Student: What is the target?

Tutor: A WXG100 family type VII secretion target from Mycobacteroides, possibly just one domain.

Student: Here is its sequence: MDGRSDSGGVIRVRPEELHHSAAMLHEIAQDLKTAHGQAHGQLTDLLSEFGEGPARSMLAEHLSTWEEETRSHHEHLTGQAEFHTTMAHKFVEIDKL

And the starting minibinder: MSAEEKEKIKKEIKKELDEENKKGFSDTKPQAELKRAILKDESLSPEQKERILTIVASIRAYSFRAKPKALKVRNNAL

Where is the site?

Tutor: Mostly along the target's helices, with some loop residues. Every structure and outcome here comes from computation, not experiment.

Student: Is the binder with K6L, P30H and R51K predicted to be an improvement?

Tutor: No, it's a step backward. Binder K6 lay against target I94 and L97, P30 brushed target H62, and R51 formed a salt bridge with target E49. The variant cannot be placed reliably, so its contacts offer no explanation.

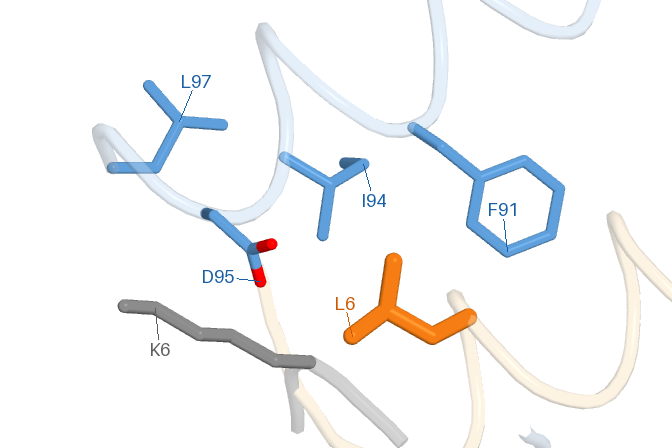
K6L near target I94, D95 and L97, with the variant overlaid on the earlier pose (old side chain gray, new orange, target blue). Dashes in these pictures mark polar contacts in a single prediction; the text goes by what most predictions agree on, which may be fewer bonds.

Student: True or false: L34M with A77F would boost predicted affinity.

Tutor: False; it goes down. Binder F77 settles against target V13, L18, S21 and H84, which alanine only grazed. But M34 keeps just target H62 and W66, losing leucine's contacts with M58 and L59. That loss may outweigh the gain.

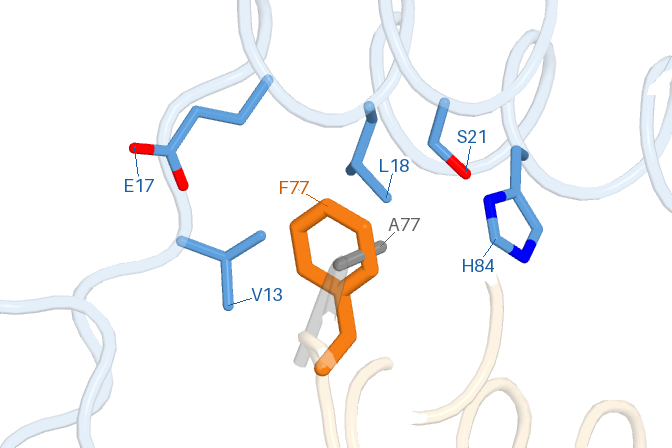
A77F beside target V13, L18, S21 and H84.

Student: Would it bind better or worse after N21Q, P30Q and L44G?

Tutor: Worse, by prediction. Binder N21 hydrogen-bonded to target H84, P30 skimmed target H62, and L44 rested on target F50. Glycine cannot replace that hydrophobic side chain, but the modelled placement is too uncertain to assign blame.

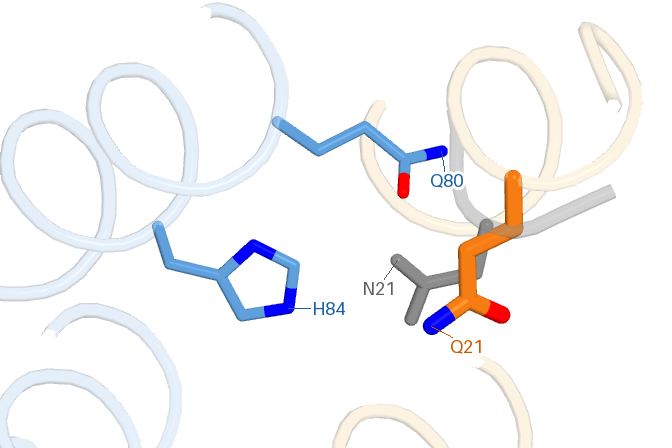
N21Q near target Q80 and H84.

Student: Do E7F and K69R improve on the best design so far?

Tutor: No, they're predicted to be on par. Binder R69 still meets target I28 and adds a salt bridge to D31. F7 lies against target G9 and I11 but gives up glutamate's hydrogen bond to the I11 backbone. The changes may cancel, so we keep the starting design.

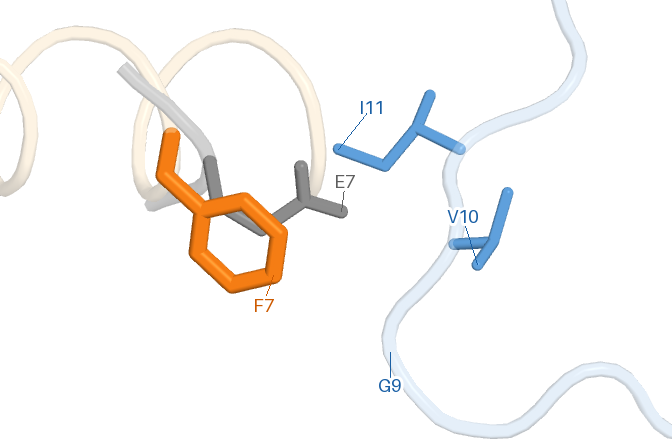
E7F beside target G9, V10 and I11.

Student: True or false: R60Y with R74K would raise affinity.

Tutor: True, predicted affinity rises sharply, and both edits are carried forward. Binder R60 had no lasting partner, whereas Y60 lies against target W66 and hydrogen-bonds to it. K74 preserves arginine's contacts with target L25, Q80 and H84. Tyrosine, offering both a ring and a hydroxyl, seems the likelier cause, though neither edit appears alone.

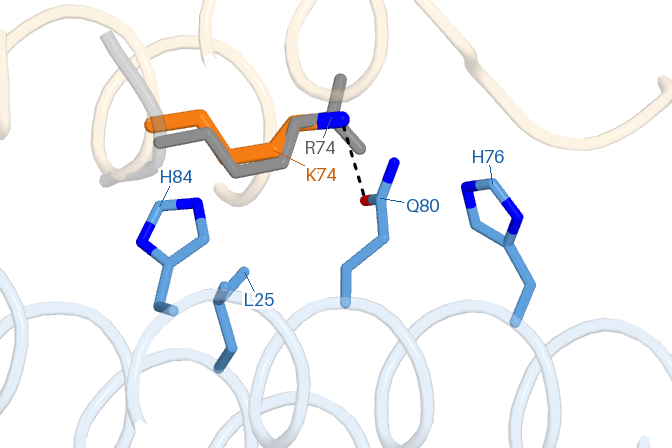
R74K among target L25, H76, Q80 and H84.

Student: Better or worse after D27K, K69S and A70Y?

Tutor: Much worse, the prediction says. Binder K27 is as peripheral as aspartate was, and S69 nearly lets go of target I28. Y70 fills in against target L25, L77 and Q80, but binder K23 loses its backbone hydrogen bond to Q80. The ring may crowd a spot suited to alanine.

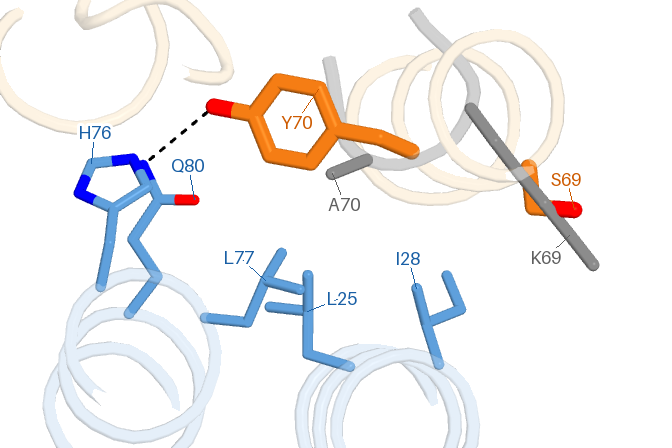
A70Y and K69S near target L25, I28, L77 and Q80.

Student: Is the G24S, T28R variant an improvement?

Tutor: No, it's a large predicted step backward. Binder S24 only grazes target H76, as glycine did, and R28 loses threonine's faint contact with target W66 and E69. Binder D27 now sits near target E69, like charge against like. Perhaps the binder's loop is distorted.

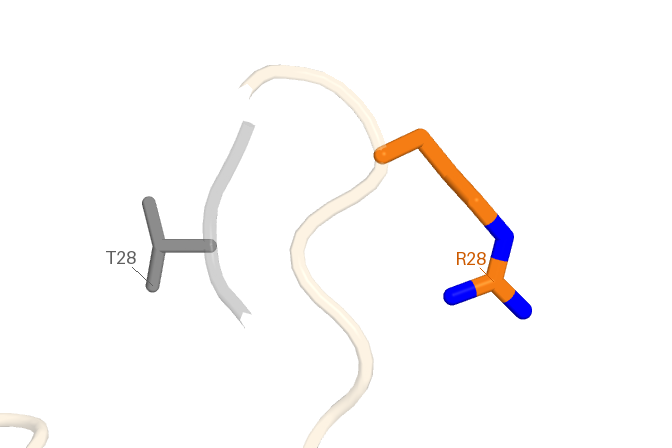
T28R, with the old binder overlaid on the new pose.

Student: True or false: A3K, T28I and V56I would strengthen binding.

Tutor: True, computed affinity goes up, and all three join the best design so far. Binder position 3 has no consistent contact either way. I28 now rests against target E69, and I56 reaches target L43 as well as W66. Slightly larger branched side chains plausibly fill gaps, though their shares cannot be separated.

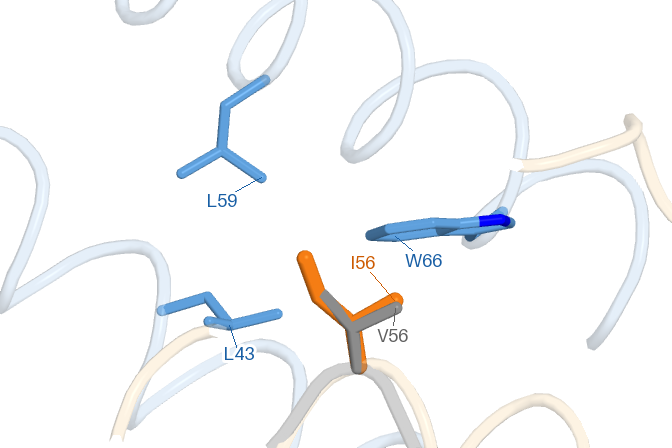
V56I beside target L43, L59 and W66.

Student: How would it bind after Q48E, I59Y and A66P?

Tutor: Far worse, as modelled. Binder E48 trades glutamine's hydrogen bond to target E49 for contact with F50. Y59 keeps isoleucine's contacts with target H36, A39 and W66, adding a hydrogen bond to the W66 backbone. P66 remains marginal to target I28, but proline may bend the binder's third helix. Binder K23 also loses both its backbone bonds to the target.

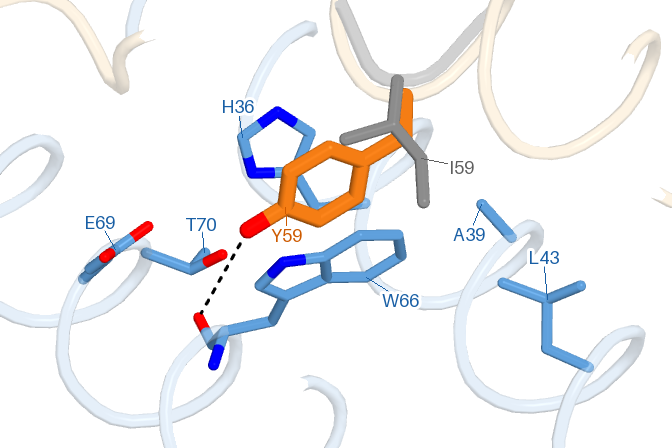
I59Y among target H36, A39, W66 and their neighbours.

Student: Do E33V and A70D make an improvement?

Tutor: No, predicted binding falls steeply. Binder position 33 swaps a faint touch on target M58 for one on E69. A70 sat near target L25, I28 and L77, while D70 finds no stable partner, and the binder moves. That hydrophobic patch probably disfavors a charge.

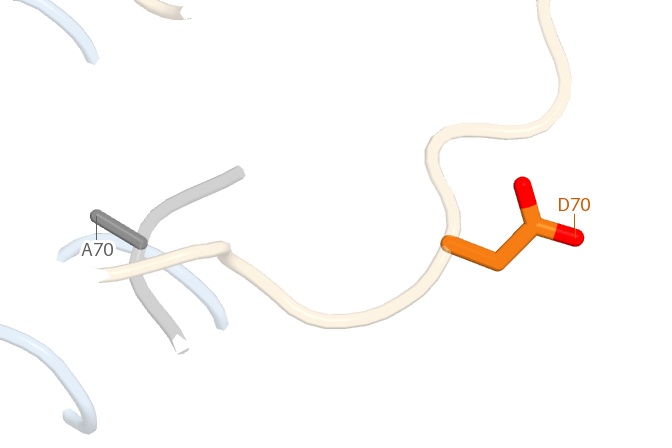
A70D, with the old binder overlaid on the new pose.

Student: True or false: M1L, I13L and K69R would boost affinity.

Tutor: False; predicted affinity stays level, so none is kept. Binder L1 still meets target L97, and L13 retains target M87, K90 and F91 while adding I94, as suits similar hydrophobic replacements. R69 again bridges to target D31, again with no evident net benefit.

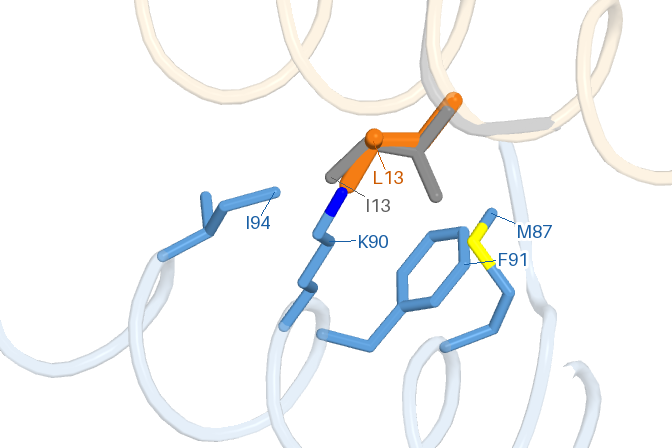
I13L against target M87, K90, F91 and I94.

Student: Better or worse with Q48N and K74E?

Tutor: Far worse, in the prediction. The shorter binder N48 loses the hydrogen bond to target E49. E74 still lies against target L25, Q80 and H84, but no longer bonds to Q80. Lysine and arginine can donate that bond and glutamate cannot, which may be part of the cost.

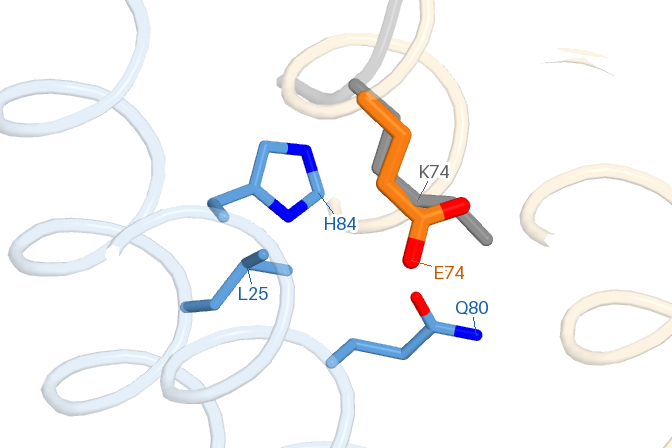
K74E beside target L25, Q80 and H84.

Student: Is the E20K, Q48E and I55A variant an improvement?

Tutor: No, a large setback is predicted. Binder K20 loses glutamate's side-chain hydrogen bond to target Q80. E48 puts a negative charge beside target E49. A55 keeps target L43 but no longer reaches A39 or Q42. Any of these could hurt.

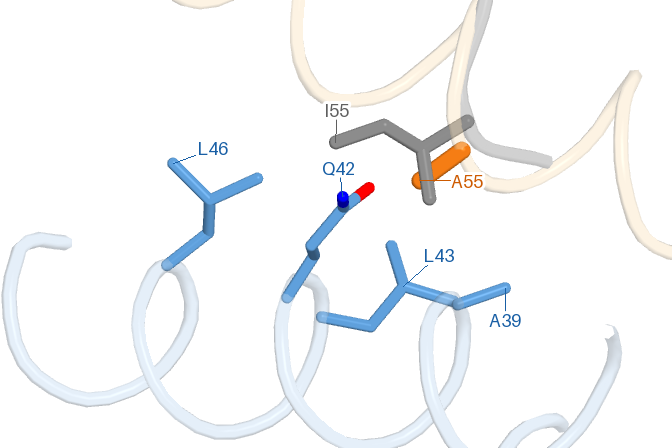
I55A near target A39, Q42, L43 and L46.

Student: True or false: K11Q, E16L and E20A would raise affinity.

Tutor: False; computed affinity drops. Binder Q11 retains target I11, and position 16 still only skims target F83. A20 keeps its backbone bond to target Q80 but lacks the side-chain one, a plausible cost. Binder Y60 also loses its hydrogen bond to target W66.

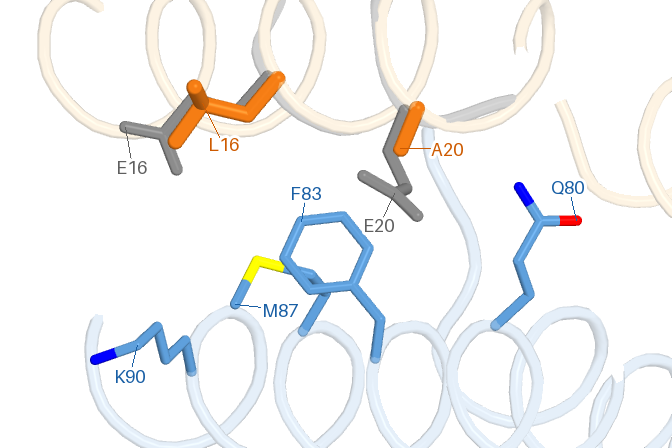
E20A and E16L near target Q80, F83, M87 and K90.

Student: Would it bind better or worse after E20H, G24T and P30A?

Tutor: Much worse, by prediction. Binder H20 touches target Q80 and F83 but loses both hydrogen bonds to Q80. T24 and A30 lose the light contacts with target H76 and H62, and the binder repositions. Glycine and proline may help shape this loop.

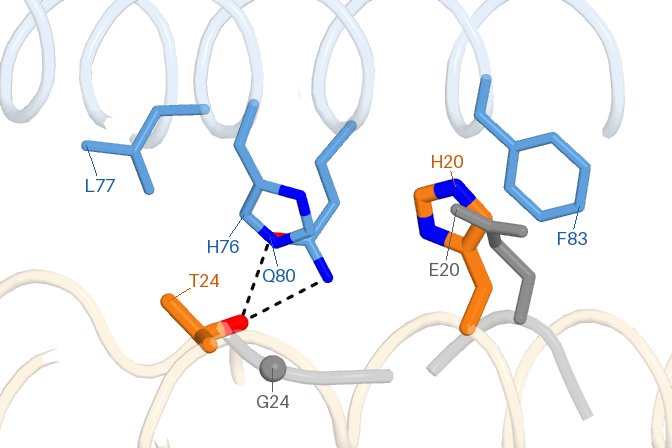
E20H and G24T near target H76, L77, Q80 and F83.

Student: Do K29N, A66I and V73Y improve on the best design so far?

Tutor: No, they're a big predicted step backward. Binder N29 gives up target H62, T65 and a backbone bond to E69. I66 and Y73 both meet target I28, and Y73 gains a backbone bond to target S21 but loses L25. Binder Y60 loses target W66, perhaps because the added bulk displaces its helix.

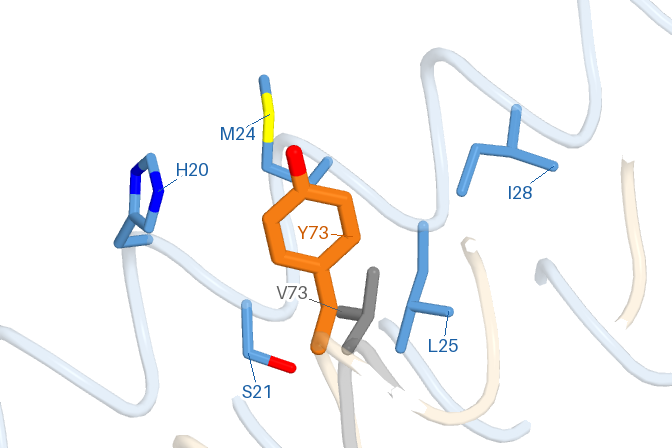
V73Y among target S21, M24, L25 and I28.

Student: Which design is best overall?

Tutor: The one from trial 8, carrying A3K, T28I, V56I, R60Y and R74K. It is predicted to bind far better than the start, with a confidently modelled interface.

Its sequence is: MSKEEKEKIKKEIKKELDEENKKGFSDIKPQAELKRAILKDESLSPEQKERILTIIASIYAYSFRAKPKALKVKNNAL

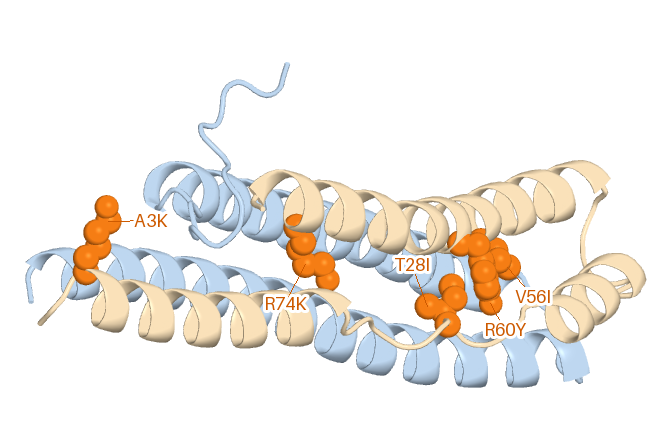
The final complex, target pale blue and binder pale orange, with changed side chains as orange spheres.

Student: What does this target want from a binder?

Tutor: The predictions favor hydrophobic coverage around target W66, L43 and A39, supplied by binder L34, I55, I56, I59 and Y60, with the tyrosine also hydrogen-bonding. Binder I28 covers target E69, while I13 and L17 lie along target F91 and F83.

They also favor polar partners: binder E20 and K74 for target Q80, Q48 for target E49, and a loop that lets binder K23 make backbone bonds to target H76 and Q80.

Because the edits came in groups, the cautions are inferences. On the binder, avoid bulk or negative charge at 70, acids at 48 and 74, trimming 55, proline at 66, and replacing E20, G24 or P30.